Substitutions in an antibody Fv modelled against a Gemmatimonadota chromo domain-containing protein

The target was a chromo domain-containing protein from Gemmatimonadota, possibly a single domain of it.

Target sequence: MKDATLGGYIREHERPPAFEGRDGDSYTVEIITELSDEGTWCAYLFFLRWEGDEPIGHVESEYLVEAATEAAVRAEVGKLTLHEVRRVLDGLVSG

Starting Fv, with heavy (HC) and light (LC) chains each numbered sequentially: VH: EVQLVESGGGLIQPGGSLRLSCVVSGFTVSSYSMSWIRQAPGKGLEWVSVIYVTGLIVYADSVKGRFTISRDSSQNTLYLQMNSLRAEDTAVYYCARRRRYKMAWGQGTLVTVSS VL: DIQMTQSPSPLSASVGDRVTITCQASQDIRKKLNWYQQKPGKAPKLLIHDATKLEAGVPSRFSGSGSGTDFTFTISSLQPEDIATYYCQQEQNFKMTFGGGTKVEIK

In silico complex, binder last:
Amino acid sequence: MKDATLGGYIREHERPPAFEGRDGDSYTVEIITELSDEGTWCAYLFFLRWEGDEPIGHVESEYLVEAATEAAVRAEVGKLTLHEVRRVLDGLVSG
Amino acid sequence: EVQLVESGGGLIQPGGSLRLSCVVSGFTVSSYSMSWIRQAPGKGLEWVSVIYVTGLIVYADSVKGRFTISRDSSQNTLYLQMNSLRAEDTAVYYCARRRRYKMAWGQGTLVTVSS
Amino acid sequence: DIQMTQSPSPLSASVGDRVTITCQASQDIRKKLNWYQQKPGKAPKLLIHDATKLEAGVPSRFSGSGSGTDFTFTISSLQPEDIATYYCQQEQNFKMTFGGGTKVEIK
Repeated sequence: MKDATLGGYIREHERPPAFEGRDGDSYTVEIITELSDEGTWCAYLFFLRWEGDEPIGHVESEYLVEAATEAAVRAEVGKLTLHEVRRVLDGLVSG
Repeated sequence: EVQLVESGGGLIQPGGSLRLSCVVSGFTVSSYSMSWIRQAPGKGLEWVSVIYVTGLIVYADSVKGRFTISRDSSQNTLYLQMNSLRAEDTAVYYCARRRRYKMAWGQGTLVTVSS
Repeated sequence: DIQMTQSPSPLSASVGDRVTITCQASQDIRKKLNWYQQKPGKAPKLLIHDATKLEAGVPSRFSGSGSGTDFTFTISSLQPEDIATYYCQQEQNFKMTFGGGTKVEIK
């Protein structure tokens, strides 16, 4: 698991990985892509916060990647290791 | 280029129902998080509902159980089904496309709930 | 639920004045706060996101500051075209709540 990438995890398990944040809550992560006004694609991480089976909120990273196509930005964010994704989450929940 | 056009507003009695439509162009409705925001005459903005690109749906407490947000990719349209309407639901209803840090808004459609 | 308290409302000032609007959140929202401008009969327009970051094309006389629970929006030199109602809006949680608005008028 420690060397797995976000993209690799999603392909293998067909579901987003889950993390425990520093705040003790459970999070799942998804890659969100958006087309910019300049015609380039941007991508960021969207973390759903769960309390038991109920979604109770979210946190979002900054745009992490910009590229010419949606597939390219999704692939680039997907190269993040799960450790790197956890580090992004911890930064969002601690400020 | 990006356009959002709301329709379906009108005058309705309390307890009635209306469905608002927001036809979008310049983007695919299912590719972005979409919101309804309303503004009562002479009052501030009030968020009503969001459907995230992930499929998660959230409602304001004041409308939960009465309103339903949905989208139809084949018609490129966002909907708001409003049931059990009350006088306090009187407002201009805006359709908005959420982009991280940037929203695009329609011009609004007026819903008046009055006996 | 996160409540957003905005002040003052309304606000009257002269052309050239420095205008300051404050927004207070009921709980820590970090920097997840946006500022919108709404002119009569128009949809709101985003001016500032993430508390301090100016949108492209927005004049530099507009600025924002703050984090946590206390936020400030400033117009350094009020112009006639700045007559509008200004709203803060939090994005820390799903609810995306707005402040009550500050109507800015020219004396």

All structures and binding effects reported here were inferred by computation, not observed in experiments.

(1) Given LC Arg30Val and LC Asp50Tyr, the mutant was expected to fall short of the reference, initially the starting Fv, in binding the target. In CDR-L1, LC Arg30 had rested against target Leu92 and hydrogen-bonded to its backbone, which valine's side chain cannot do. In CDR-L2, LC Asp50 had lain near the like-charged target Glu62. The mutant could not be placed reliably on the target, so its contacts explained nothing further, and it was dropped.

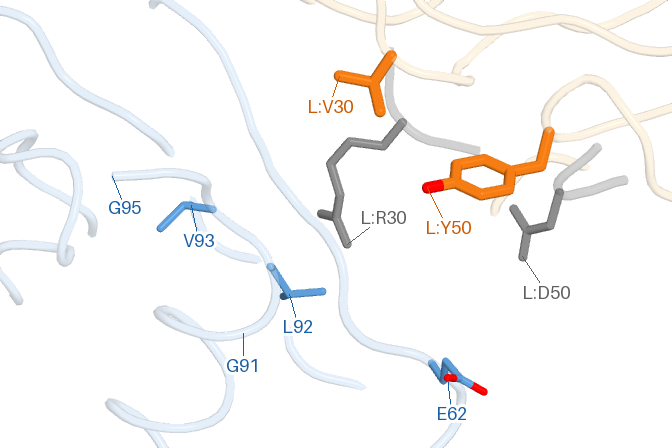
LC Arg30Val and LC Asp50Tyr with target Glu62, Leu92 and Val93, showing old side chains in gray, new ones in orange and target residues in blue. Only one of the repeated predictions is pictured each time, with dashes for its possible hydrogen bonds; a bond that most other predictions lack is treated as absent in the text.

(2) With LC Asn93Ser present, the Fv's hold on the target was predicted to loosen. This CDR-L3 asparagine had only grazed target His58, and the mutant's binding geometry was uncertain. So marginal a contact did not account for the loss. Asparagine was retained.

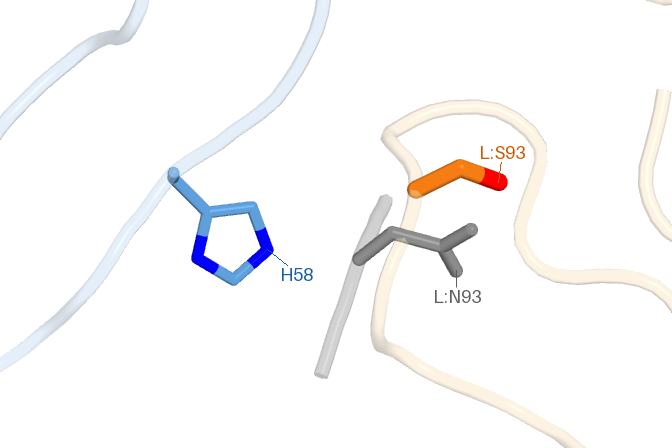
LC Asn93Ser with target His58.

(3) Judged against the reference, LC Gln92Tyr conferred improved predicted binding. The CDR-L3 glutamine had scarcely reached target His58, whereas tyrosine lay against target Arg49, plausibly because an aromatic face suits an arginine side chain. HC Arg97 gained a salt bridge to target Asp37, while HC Arg100 lost its bridge to target Glu60. This mutant became the reference.

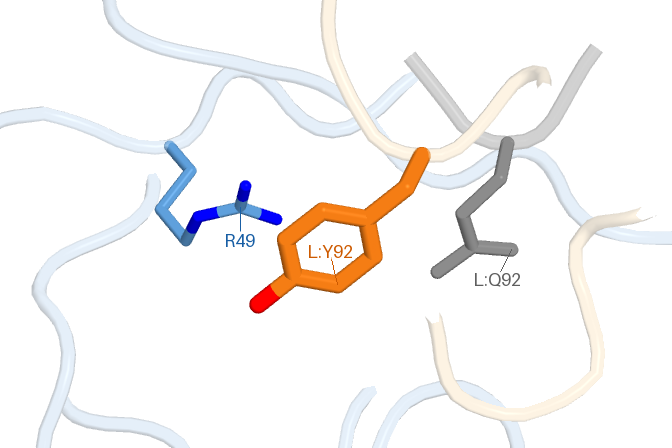
LC Gln92Tyr with target Arg49.

(4) LC Lys32Tyr probably left the Fv binding more tightly, according to the model. Lysine at this CDR-L1 position had only brushed target Val59. Tyrosine packed against both Val59 and Arg49 of the target, suggesting that a neutral ring fitted better than a positive charge beside that arginine. LC Glu91 also gained a hydrogen bond to target His58. The substitution was carried forward.

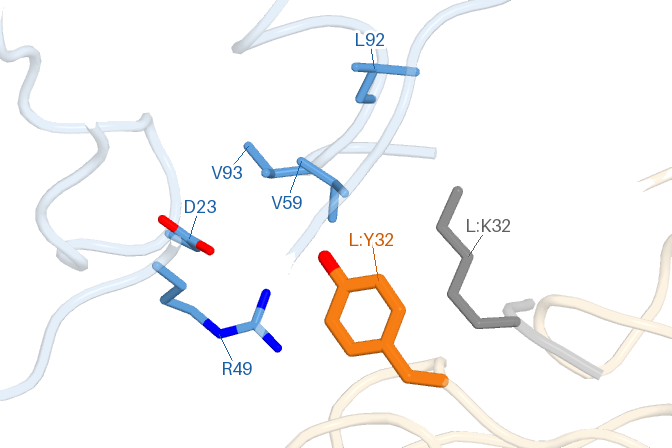
LC Lys32Tyr with target Arg49, Val59, Leu92 and Val93.

(5) Upon LC Tyr92Arg, the complex was predicted to form far less readily. The backbone hydrogen bond to target Arg49 survived, but the ring's packing against target Arg49 and Ile56 disappeared. The new arginine also placed a positive charge beside Arg49, so repulsion probably compounded the lost packing. Tyrosine was kept.

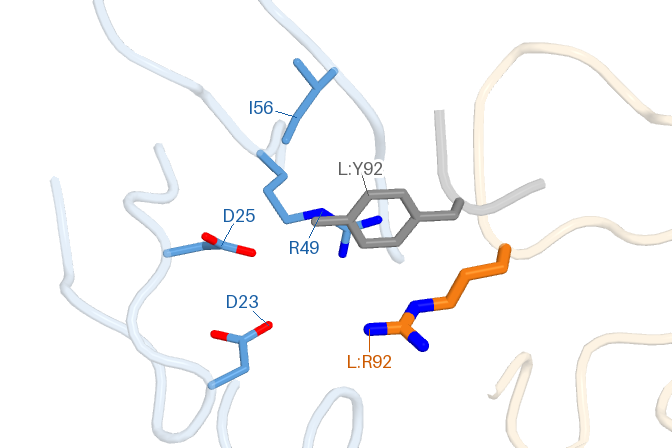
LC Tyr92Arg with target Asp25, Arg49 and Ile56.

(6) As far as predicted binding went, HC Arg100Gln together with HC Tyr101Gly was beneficial. In the reference these CDR-H3 residues had become peripheral, the arginine just reaching target Glu60 and Glu62 and the tyrosine just reaching Glu62. Glutamine hydrogen-bonded to Glu62, glycine made no stable contact, and LC Tyr92 gained a hydrogen bond to target Asp25. Shedding underused bulk may have helped the loop settle, although neither substitution was tested alone. Both entered the reference.

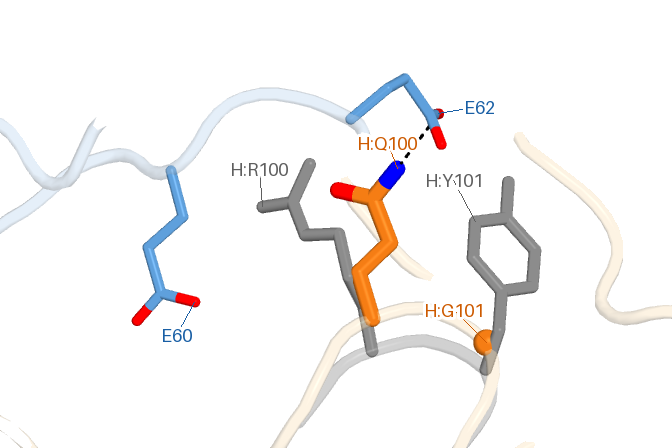
HC Arg100Gln and HC Tyr101Gly with target Glu60 and Glu62.

(7) Given LC Tyr92Met and LC Phe94Trp, the mutant was expected to bind less well than the reference. Methionine kept the backbone bond to target Arg49 but lost tyrosine's packing and its hydrogen bond to target Asp25. Tryptophan covered the same target patch as phenylalanine, Leu48 and Pro55 through His58, but a backbone bond to Ile56 gave way to one with the backbone of Pro55. Either change could have been responsible, and neither was adopted.

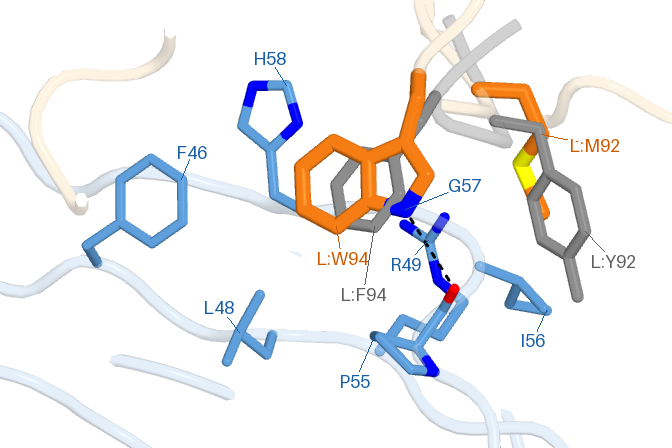
LC Tyr92Met and LC Phe94Trp with target Leu48, Arg49 and Pro55 through His58.

(8) With HC Gly26Leu present, the Fv's grip was predicted to remain about the same. Glycine and leucine alike made only glancing contact with target Asp37. This CDR-H1 position apparently lay too far out for an added hydrophobic side chain to matter, and the reference was unchanged.

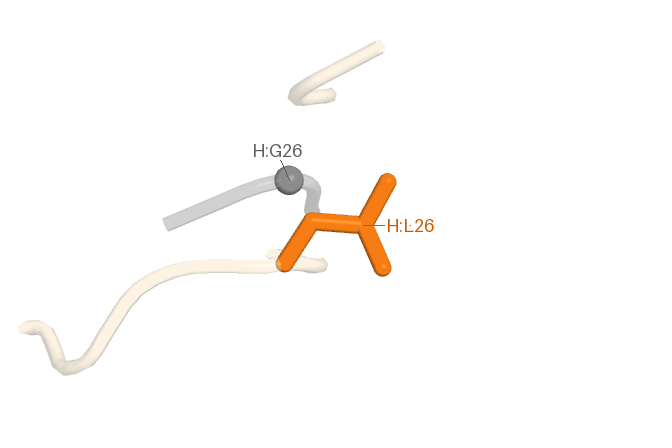
HC Gly26Leu, with no target residue near enough to be drawn.

(9) Judged against the reference, LC Tyr32His with LC Tyr92Ser conferred greatly diminished predicted binding. Histidine made no persistent contact where tyrosine had packed against target Arg49 and Val59. Serine preserved only the backbone bond to Arg49, giving up the contacts with target Asp25 and Ile56. Stripping both large rings from around Arg49 was a likely cause, though their shares could not be separated. The mutant was discarded.

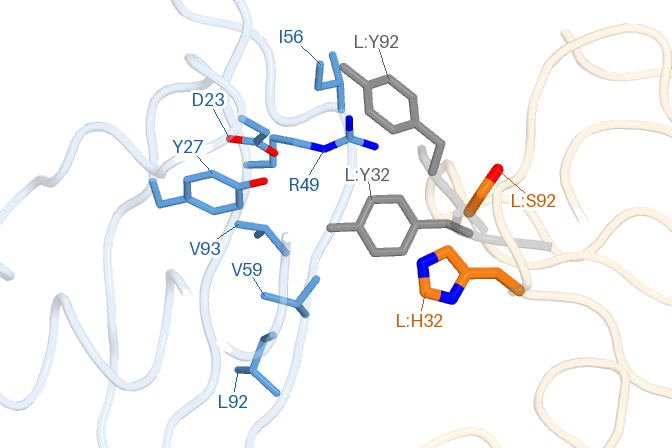
LC Tyr32His and LC Tyr92Ser with target Arg49, Ile56 and Val59.

(10) In the model, HC Tyr32Lys and LC Lys31Ile probably left the Fv binding much less tightly. In CDR-H1, a salt bridge to target Glu34 replaced tyrosine's hydrogen bond and packing there, while HC Lys102 lost its own bridge to that glutamate. LC Lys31 had hydrogen-bonded to the backbone of target Leu92 and Ser94, at the end of a helix where a positive group is often favorable. Isoleucine could not do so and hardly reached the target. The new salt bridge evidently did not offset the combined losses, and the pair was rejected.

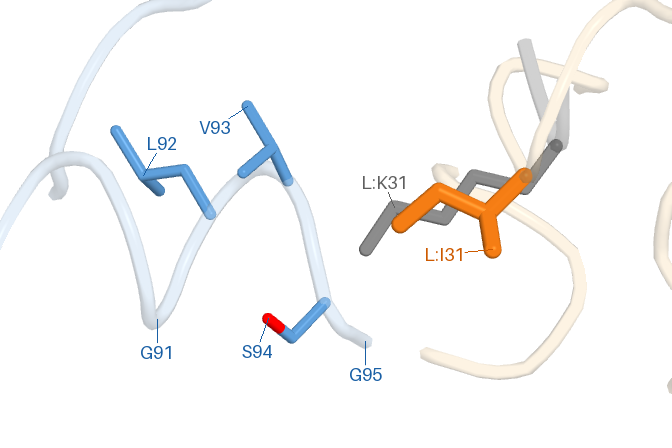
LC Lys31Ile with target Gly91 through Gly95.

(11) Upon LC Tyr92Asp, the complex was predicted to form less readily. Aspartate kept the backbone bond and added a salt bridge to target Arg49, but lost the packing against target Arg49 and Ile56 and the hydrogen bond to target Asp25. Since both charges had fared worse than tyrosine, with the positive one costlier, ring packing appeared to matter more than charge pairing here. The reference stood.

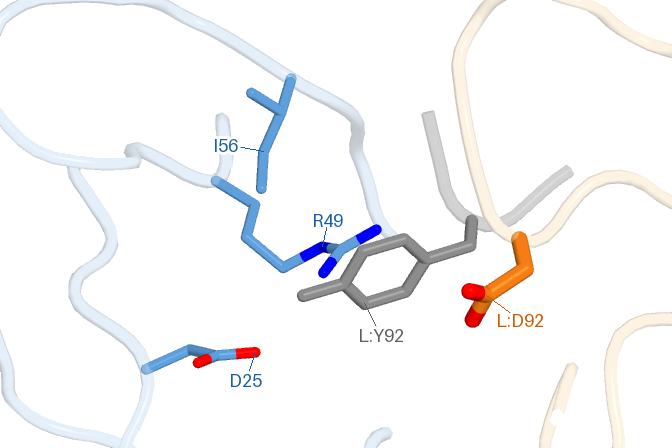
LC Tyr92Asp with target Asp25, Arg49 and Ile56.

(12) For predicted binding to the target, LC Phe94Leu was beneficial. Leucine stayed against target Pro55, Ile56 and Gly57, but gave up phenylalanine's contacts with target Leu48 and His58 and the backbone bond to Ile56. HC Leu56 came to rest on target Pro55 and LC Arg30 paired with target Asp23, while the LC tyrosines lost some contacts. A smaller hydrophobic residue may have let neighboring loops seat better, but the contacts did not clearly explain the gain. This mutant became the reference.

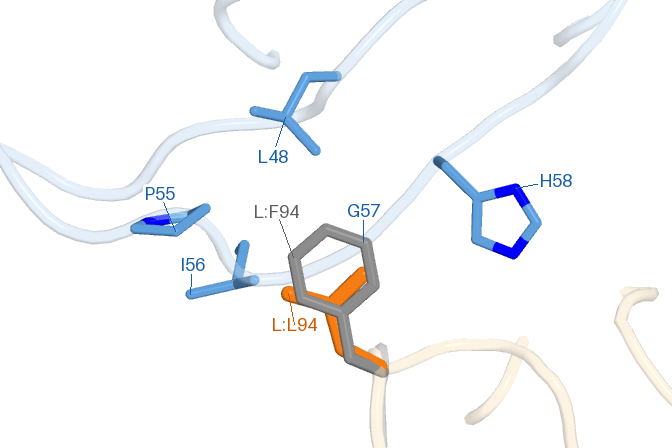
LC Phe94Leu with target Leu48 and Pro55 through His58.

(13) Given HC Arg99Thr, the mutant was expected to fall short of the reference in binding. This CDR-H3 arginine had packed against target Tyr44 and Tyr63, formed a salt bridge with target Glu60, and hydrogen-bonded to Tyr63 and the backbone of target Ser61. Threonine merely skimmed Tyr63. HC Arg98 took over the bridge to Glu60, apparently without replacing what a long, charged side chain had supplied at this aromatic and acidic site. Arginine was retained.

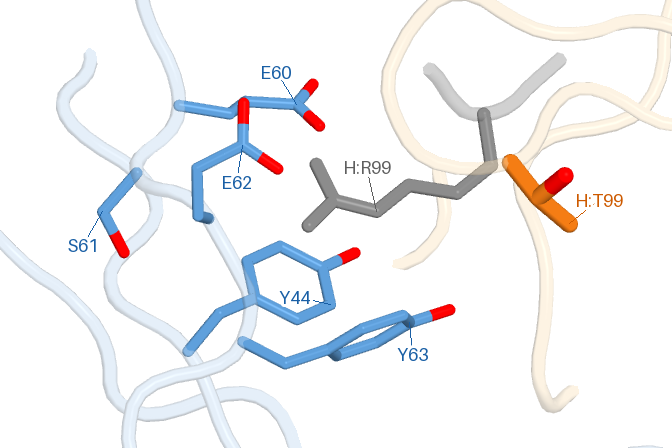
HC Arg99Thr with target Tyr44, Glu60, Ser61 and Tyr63.

(14) With LC Asn93Leu and LC Leu94Met present, the Fv's hold was predicted to stay roughly unchanged. LC position 93 remained at the fringe of the interface. Methionine kept leucine's contacts and restored packing against target Leu48 and the backbone bond to target Ile56. However, LC Arg30 lost its bridge to target Asp25 and LC Lys31 its bonds to the target backbone, so gains and losses may have cancelled. The pair was not carried forward.

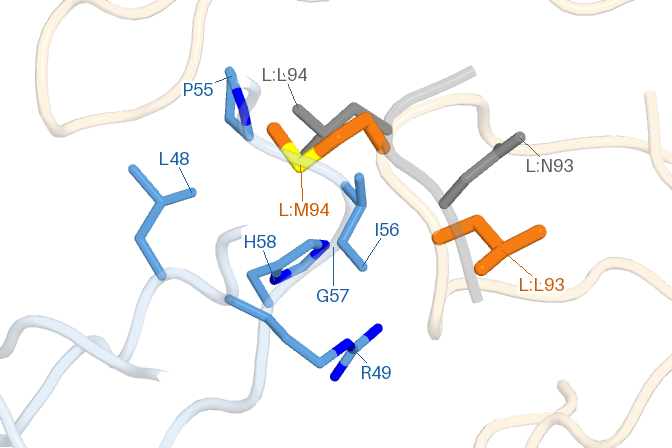
LC Asn93Leu and LC Leu94Met with target Leu48, Arg49 and Pro55 through His58.

(15) Judged against the reference, HC Lys102Gln conferred diminished predicted binding. The CDR-H3 lysine had formed a salt bridge with target Glu34 and had both packed against and hydrogen-bonded to target Tyr63. Glutamine kept only faint contact with Tyr63, and LC Glu91 lost its hydrogen bond to target His58. These changes did not establish which loss, if any, caused the decline. Lysine was kept.

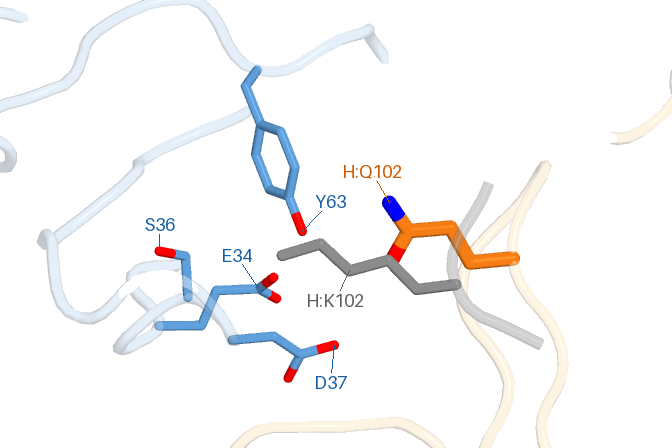
HC Lys102Gln with target Glu34, Asp37 and Tyr63.

(16) HC Val53Leu probably left the modelled Fv binding far less tightly. Valine in CDR-H2 had packed against target Ile32 and Phe46, whereas leucine kept only Ile32. On the other chain, LC Lys31 lost its bonds to the target backbone. Both residues are hydrophobic, so the result suggested a shape requirement, with the longer leucine disturbing the fit against the target's strands. The substitution was rejected.

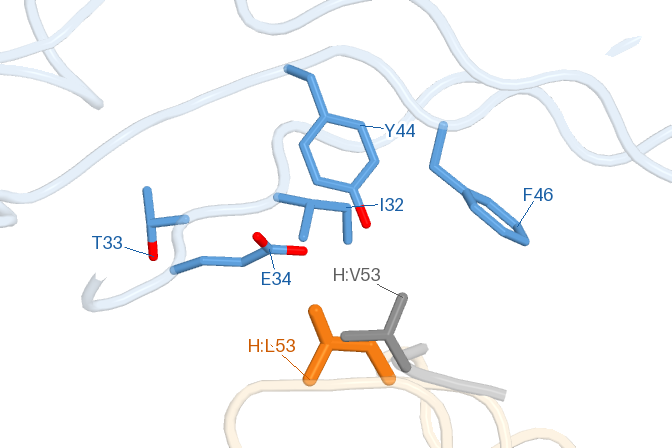
HC Val53Leu with target Ile32, Tyr44 and Phe46.

(17) Upon HC Lys102Ile, the complex was predicted to form about as readily. Isoleucine made no lasting target contact, forfeiting lysine's interactions with target Glu34 and Tyr63. HC Arg98 gained a bridge to target Glu60, but it had also done so in the glutamine mutant. Lysine's contacts therefore appeared dispensable, and the interface did not explain why isoleucine was tolerated when glutamine was not. The reference was unchanged.

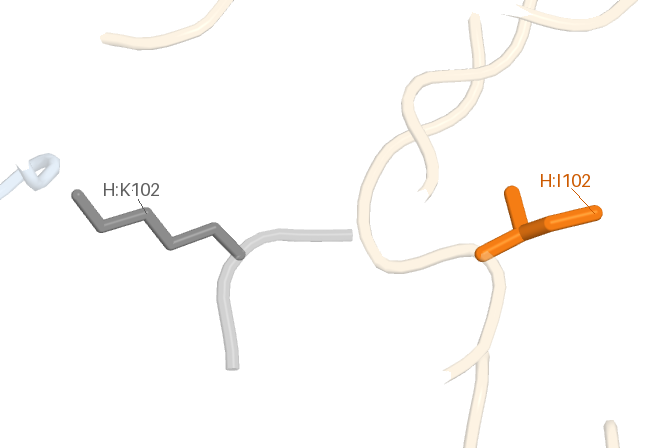
HC Lys102Ile, with the previous Fv overlaid on the new pose and no target residue near enough to be drawn.

The best design overall was mutant 12, which carried HC Arg100Gln, HC Tyr101Gly, LC Lys32Tyr, LC Gln92Tyr and LC Phe94Leu. It was predicted to bind far better than the starting Fv, and its interface was modelled with confidence.

Final sequence: VH: EVQLVESGGGLIQPGGSLRLSCVVSGFTVSSYSMSWIRQAPGKGLEWVSVIYVTGLIVYADSVKGRFTISRDSSQNTLYLQMNSLRAEDTAVYYCARRRQGKMAWGQGTLVTVSS VL: DIQMTQSPSPLSASVGDRVTITCQASQDIRKYLNWYQQKPGKAPKLLIHDATKLEAGVPSRFSGSGSGTDFTFTISSLQPEDIATYYCQQEYNLKMTFGGGTKVEIK

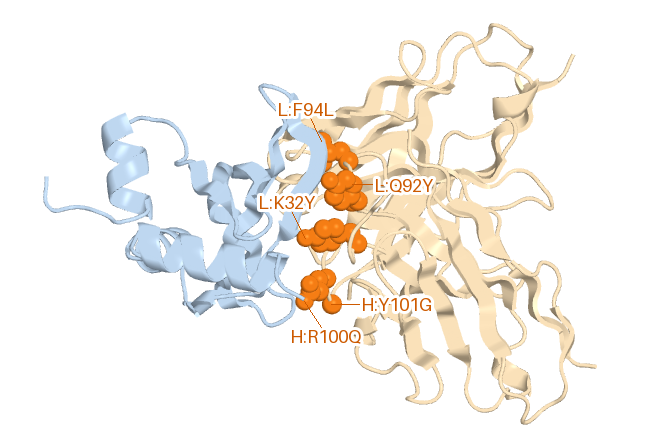
The final complex, with the target in pale blue, the Fv in pale orange and side chains that differ from the start as orange spheres.

For this target, the predictions favored tyrosines at LC 92 and LC 32, against target Arg49 and Val59, and a medium-sized hydrophobic residue at LC 94, against target Pro55 through Gly57. They favored a compact valine at HC 53 on target Ile32 and Phe46, and an arginine at HC 99 spanning target Tyr44, Glu60 and Tyr63. Glutamine and glycine together were preferred at HC 100 and 101. The best model also used HC Tyr32 at target Glu34, LC Arg30 at target Asp23 and Asp25, and LC Lys31 at the target's C-terminal backbone, although these were only ever replaced in pairs with other positions.

The predictions disfavored replacing the ring at LC 92, above all with a positive charge beside target Arg49, as well as lengthening HC 53 to leucine or shortening HC 99 to threonine. Serine at LC 93 and glutamine at HC 102 also fared worse, for unclear reasons. New salt bridges did not make up for lost tyrosines in the mutants tested, so the predictions favored preserving close packing over adding charge pairs.